Biochemist: The target is the ribosomal-processing cysteine protease Prp from Lapidilactobacillus: MIQVVLHHEGDLTTPIDGYRIYGHANYAEKGQDIVCAAVSVLSVTITDELEAPIIESHSDNTLGVTQFKDCPENRVLINALEHGLRSIQRDYGGFIAVNDATGGW

The starting binder is a nanobody, numbered sequentially along its chain: EVQLVESGGGLVQTGDSLRLSCAASGSDFPFNTMAWFRQAPGKQRELVARVILTGRAFYADFAKVRFTISRDTAKQTVYLQMSSLRPEDTAVYYCAVRLGFRLYWGQGTQVTVSS

This is the structural model for those sequences.
């Protein structure tokens, strides 16, 4: 199952200030897994376009992104990321979980 | 396995230009990001520039005027053109590439700028 953590600095009404994405959907075989493909393209594309992010990658297919600049361009990108990830969860529940976090990382 | 081979470092004089190259292998797909970092003695490693699949580049403030990053996607190669070099540009320059969620690092190439 793909795990997504959307982090908010304050409460859940505050903007997303970081995210982590890890795990595997196991919807289908590698190269045929449309859930993994959708999450990967969406998340990597948005991450690449961010202004001044801190990007942490691990060998176990984990993406962590924090401390990106607070600017209108990044806010639009992050809104699109959240919308896309929650839409994939809606259509493929059981293969992706999107959770919100507050407080310490 | 992804392999990175950096070249083009060396000793140069203040005001000189230098072009770094990094050839990446081990992936059938274009890398999402190709980048240069640098680390001066006693300093933390810092981003110099990165270039994404569309060819759009992002620069650290110190690099915006004097440095140009580019990539040749067919060769999986990233370049850093450095101009008007200064002694404070002295550092080990590291190539980095990202494929999906994973970041890979080169061994680094020394650039030394003398007065």

Where do they meet?

Structural biologist: Mainly along a target helix bearing S43, V44 and the acidic D48 and E49, and at nearby strands and loops, including I21, S57 and N61 to L63. All three nanobody CDR loops take part. Every structure and outcome here is predicted, and none is measured. Each trial is compared with the template, the best design so far.

Biochemist: The first trial is F101L, in CDR3.

Structural biologist: F101 rests against the target's I21, V44, N61, T62 and L63, and its backbone hydrogen-bonds to S57. Computed binding drops sharply, with no reliable placement of the nanobody. Leucine may be too small to replace the ring.

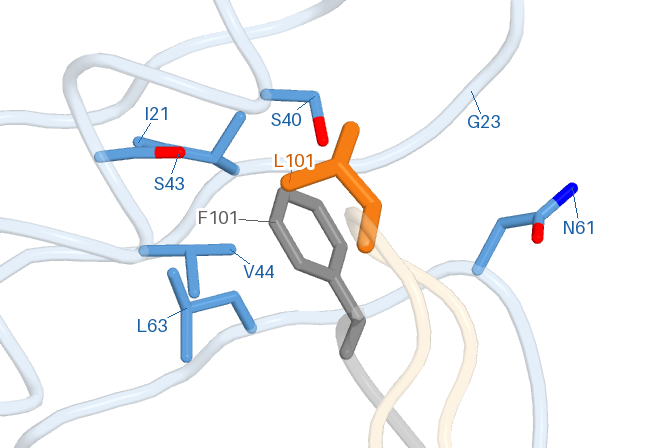
F101L near target I21, V44 and L63, with the old side chain gray, the new one orange and target residues blue. These views use one predicted model apiece and draw its polar contacts as dashes; the discussion ignores those that don't recur across predictions.

Biochemist: And R98F, in the same loop?

Structural biologist: R98 forms a salt bridge with target D48. The mutation is predicted to be very damaging, leaving the binding position uncertain. Phenylalanine probably leaves that acid without its charged partner.

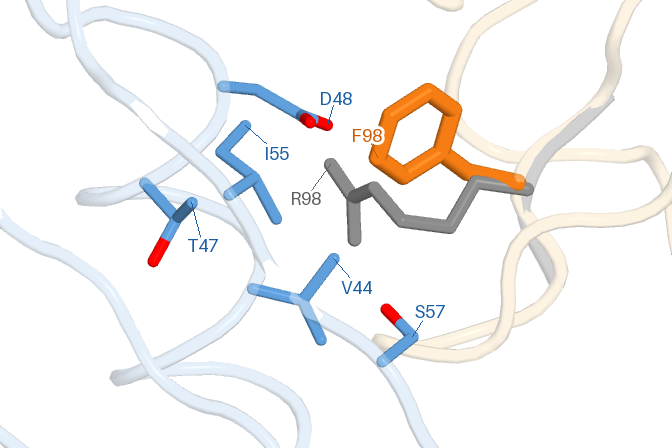
R98F laid onto the template's pose, near target T47 and D48.

Biochemist: What about T33S, in CDR1?

Structural biologist: T33 hydrogen-bonds to target D48. The serine variant is a better predicted binder and becomes the template. S33 only grazes D48, while the binder's L103 gains a backbone hydrogen bond to target S57. Removing a methyl group may let the loops settle differently.

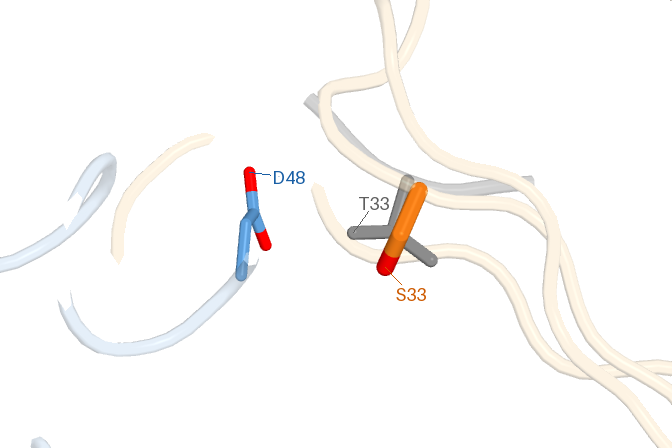
T33S beside target D48.

Biochemist: How does G100Y fare?

Structural biologist: G100, in CDR3, just brushes target V44. Computed binding goes down. Tyrosine makes no firmer contact, and although the binder's R50 now meets target P53, L103 loses its bond to S57. The bulk may shift the loop.

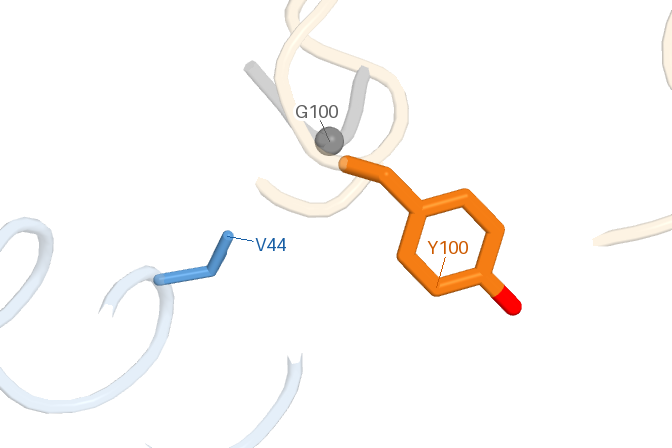
G100Y beside target V44.

Biochemist: Next come F101Y and L103Y together.

Structural biologist: F101 lies among target I21, S43, V44, N61 and L63, and L103 has that backbone bond to S57. The pair is predicted to bind more tightly and is carried forward. Y101 keeps the ring's place and hydrogen-bonds to S43, Y103 trades the S57 bond for contact with I55, and R50 reaches P53. Either tyrosine could be responsible.

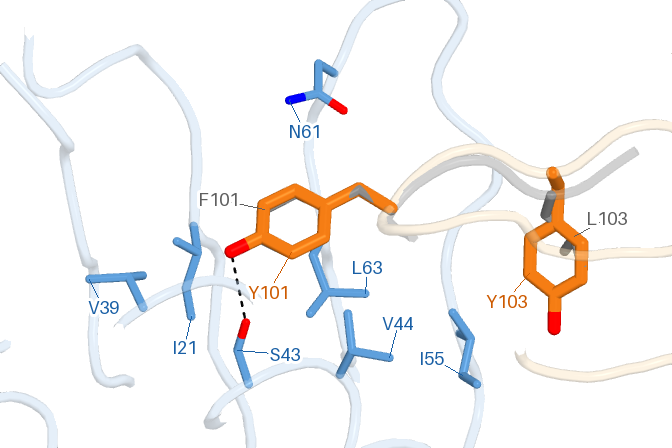
F101Y and L103Y with target I21, S43, V44, I55 and L63.

Biochemist: What does G100D do?

Structural biologist: The glycine still barely reaches target V44. This variant is a poorer predicted binder. Aspartate only skims S40 and V44. Since two very different side chains both cost something, glycine's compactness or backbone freedom probably matters.

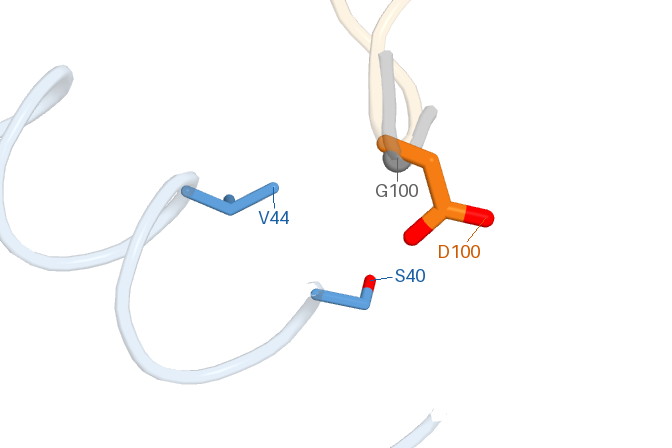
G100D near target S40 and V44.

Biochemist: And F58Y with Y101L?

Structural biologist: F58, in CDR2, leans on target E49 and E51, while Y101 occupies the patch around I21, V44 and L63 and bonds to S43. Predicted binding is far weaker, with no dependable arrangement of the complex. Leucine at 101 was already costly alone, so F58Y cannot be judged.

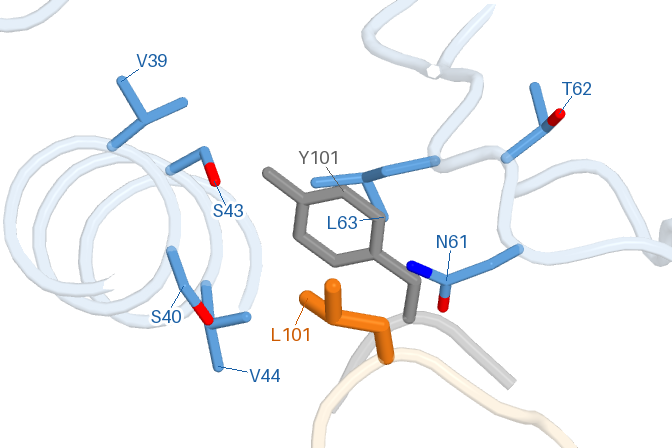
Y101L laid onto the template's pose, near target S43, V44 and L63.

Biochemist: Then I52H with R98F?

Structural biologist: Both old residues meet target D48: I52, in CDR2, by close contact and R98 through its salt bridge. The combination is computed to be highly unfavorable, and no clear binding mode emerges. Given its earlier effect, R98F could suffice, leaving histidine's share unknown.

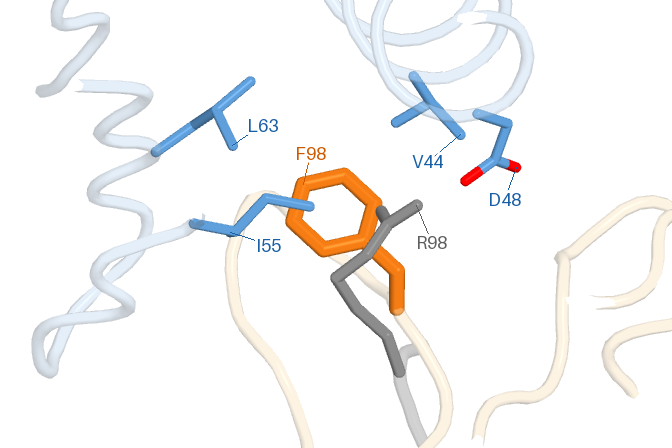
R98F near target V44, D48 and I55.

Biochemist: What about I52R alone?

Structural biologist: It replaces the isoleucine lying against target D48. Computed binding falls steeply, and the nanobody cannot be placed with confidence. A positive charge might seem suited to these acids, but the spot may need a compact nonpolar side chain.

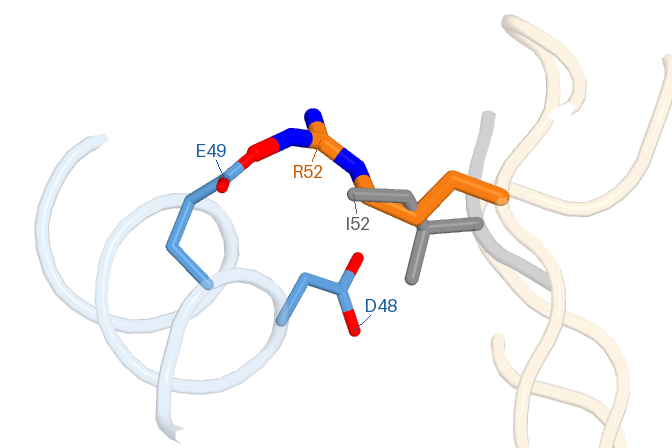
I52R beside target D48 and E49.

Biochemist: And R50Q, also in CDR2?

Structural biologist: R50 hydrogen-bonds to the backbone of target D48 and L50 and touches P53. The variant is a much poorer predicted binder, with an unresolved position. Glutamine is shorter and neutral, and probably cannot serve those backbone carbonyls as arginine does.

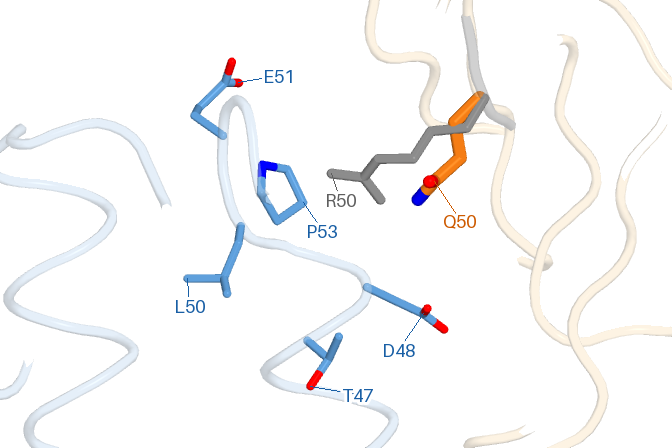
R50Q laid onto the template's pose, near target D48, L50 and P53.

Biochemist: What happens with F29S?

Structural biologist: F29, in CDR1, has no consistent contact with the target. The mutation is predicted to be advantageous and joins the template. Serine makes no lasting contact either, so the interface does not explain the gain.

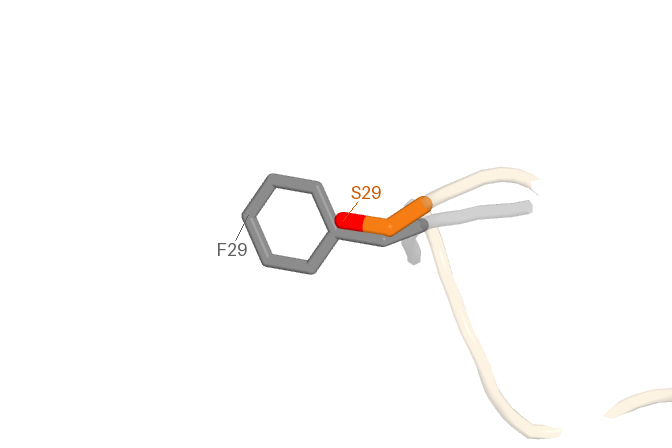
F29S, with no target residue close enough to be drawn.

Biochemist: Now S33T with F58V.

Structural biologist: S33 lightly touches target D48, and F58 rests on E49. Together the mutations are predicted to weaken binding greatly. T33 regains its hydrogen bond to D48, but V58 loses steady contact with the target. Threonine was less favorable earlier and valine may lack the ring's reach, so both could contribute.

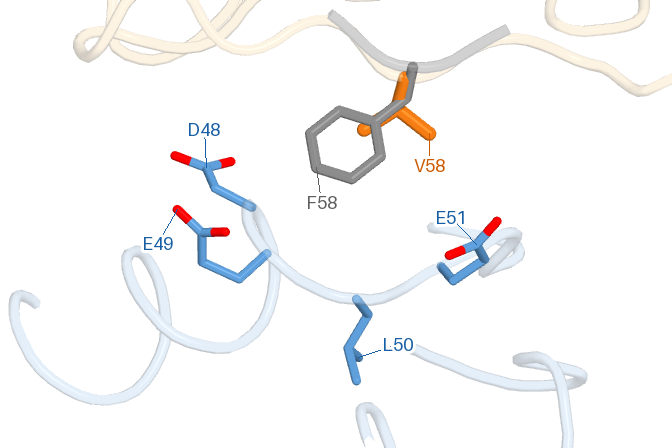
F58V near target E49 and E51.

Biochemist: How about Y101I?

Structural biologist: In this template Y101 touches target I21, S43, V44 and D60 through L63, hydrogen-bonding to S43 and, by its backbone, to S57. Computed binding goes far down. Isoleucine keeps only N61, L63 and the S57 bond, and the binder's R102 loses target D60. Hydrophobicity without the ring's size seems insufficient.

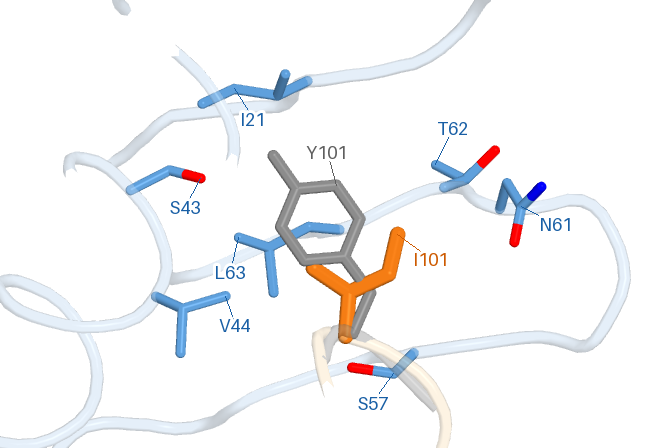
Y101I with target I21, S43, V44, N61 and L63.

Biochemist: And Y101N?

Structural biologist: It replaces the same ring and its S43 bond. This is predicted to be severely damaging. Asparagine retains just L63 and the backbone bond to S57, and is probably too short and polar to cover I21 and V44.

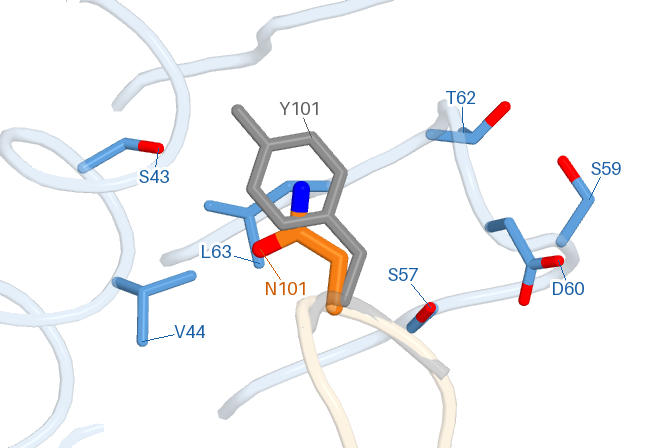
Y101N with target S43, V44, S57 and L63.

Biochemist: What does I52Y give?

Structural biologist: I52 still sits against target D48. The variant is predicted to bind much more weakly. Tyrosine touches D48 too, but the nanobody docks differently. As with arginine, the larger side chain may not fit the template's arrangement.

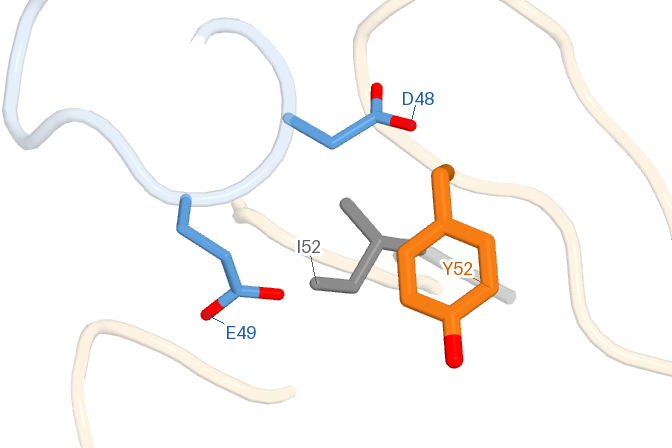
I52Y beside target D48 and E49.

Biochemist: And R102Q, in CDR3?

Structural biologist: R102 lies along target S59 and D60. The mutation is predicted to be tolerated, with little change, so the template stays. Glutamine grazes S57 and H58, Y103 gains a backbone bond to S57, and Y101 loses D60 and T62. These shifts may offset each other.

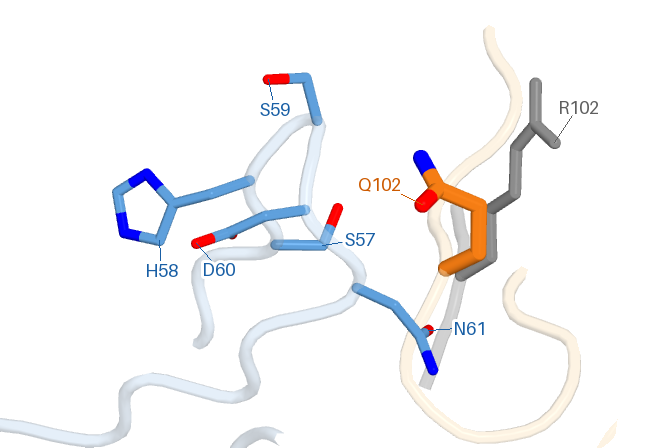
R102Q near target S57, H58, S59 and D60.

Biochemist: What about Y101H?

Structural biologist: Tyrosine spans target I21, V44 and L63 while bonding to S43. The histidine variant is a far poorer predicted binder. It keeps I21, N61, L63 and the S43 bond, but loses V44, D60, T62 and the S57 bond, and R102 leaves D60. A smaller, more polar ring apparently falls short even when it bonds to S43.

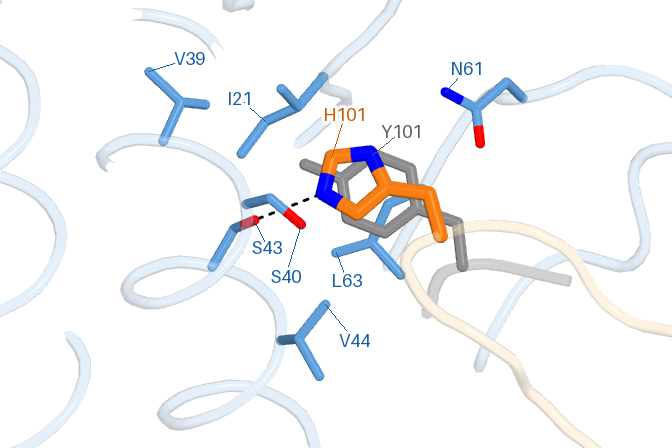
Y101H with target I21, S43, V44 and L63.

Biochemist: And R50G?

Structural biologist: R50 holds the backbone of target D48 and L50 and touches P53. The change is computed to be strongly unfavorable, with no trustworthy docking. Glycine has no side chain to make those bonds, which fits the glutamine result.

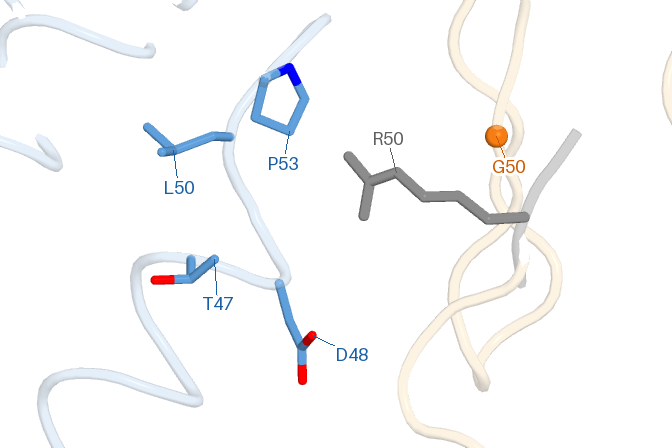
R50G near target D48, L50 and P53.

Biochemist: What does N32H do?

Structural biologist: N32, in CDR1, contacts target V44. Computed binding is essentially unchanged, and the template keeps asparagine. Histidine also meets V44, suggesting that either side chain can supply this contact.

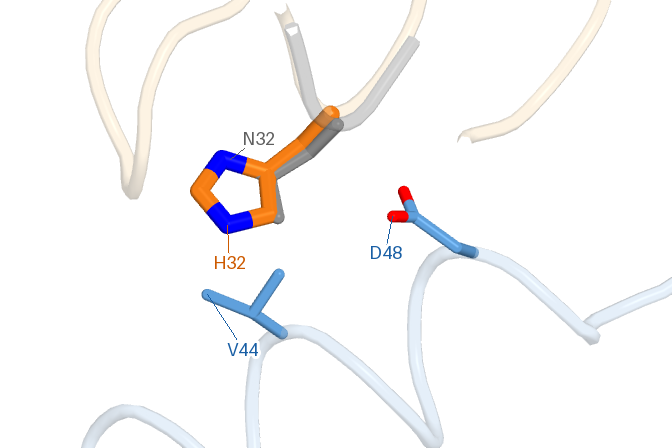
N32H near target V44 and D48.

Biochemist: Which design is best overall?

Structural biologist: The one carrying F29S, T33S, F101Y and L103Y. It is a far better predicted binder than the start, with a confidently modelled interface: EVQLVESGGGLVQTGDSLRLSCAASGSDSPFNSMAWFRQAPGKQRELVARVILTGRAFYADFAKVRFTISRDTAKQTVYLQMSSLRPEDTAVYYCAVRLGYRYYWGQGTQVTVSS

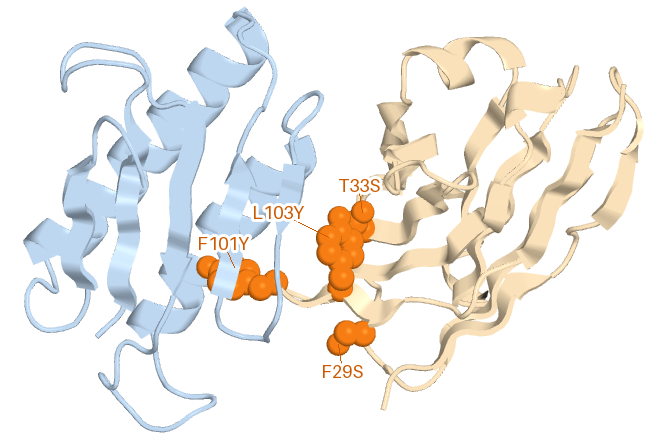
The final complex, target pale blue and binder pale orange, with side chains that differ from the start as orange spheres.

Biochemist: So what does this target want from a binder?

Structural biologist: The predictions favor a large aromatic ring at binder position 101, covering target I21, V44 and L63. Tyrosine also reaches S43, though its gain comes paired with Y103, which meets I55. Around target D48 they favor two arginines, R98 for the salt bridge and R50 for the backbone bonds, alongside a compact I52. The binder's R56 and F58 attend to target E49, but R56 is untested and F58 never changes alone.

Glycine is preferred at binder position 100, and serine at 33 and, for unclear reasons, at 29. Positions 32 and 102 accept histidine and glutamine respectively. The predictions argue against smaller side chains at 101, bulkier ones at 52 or 100, and giving up R50 or R98.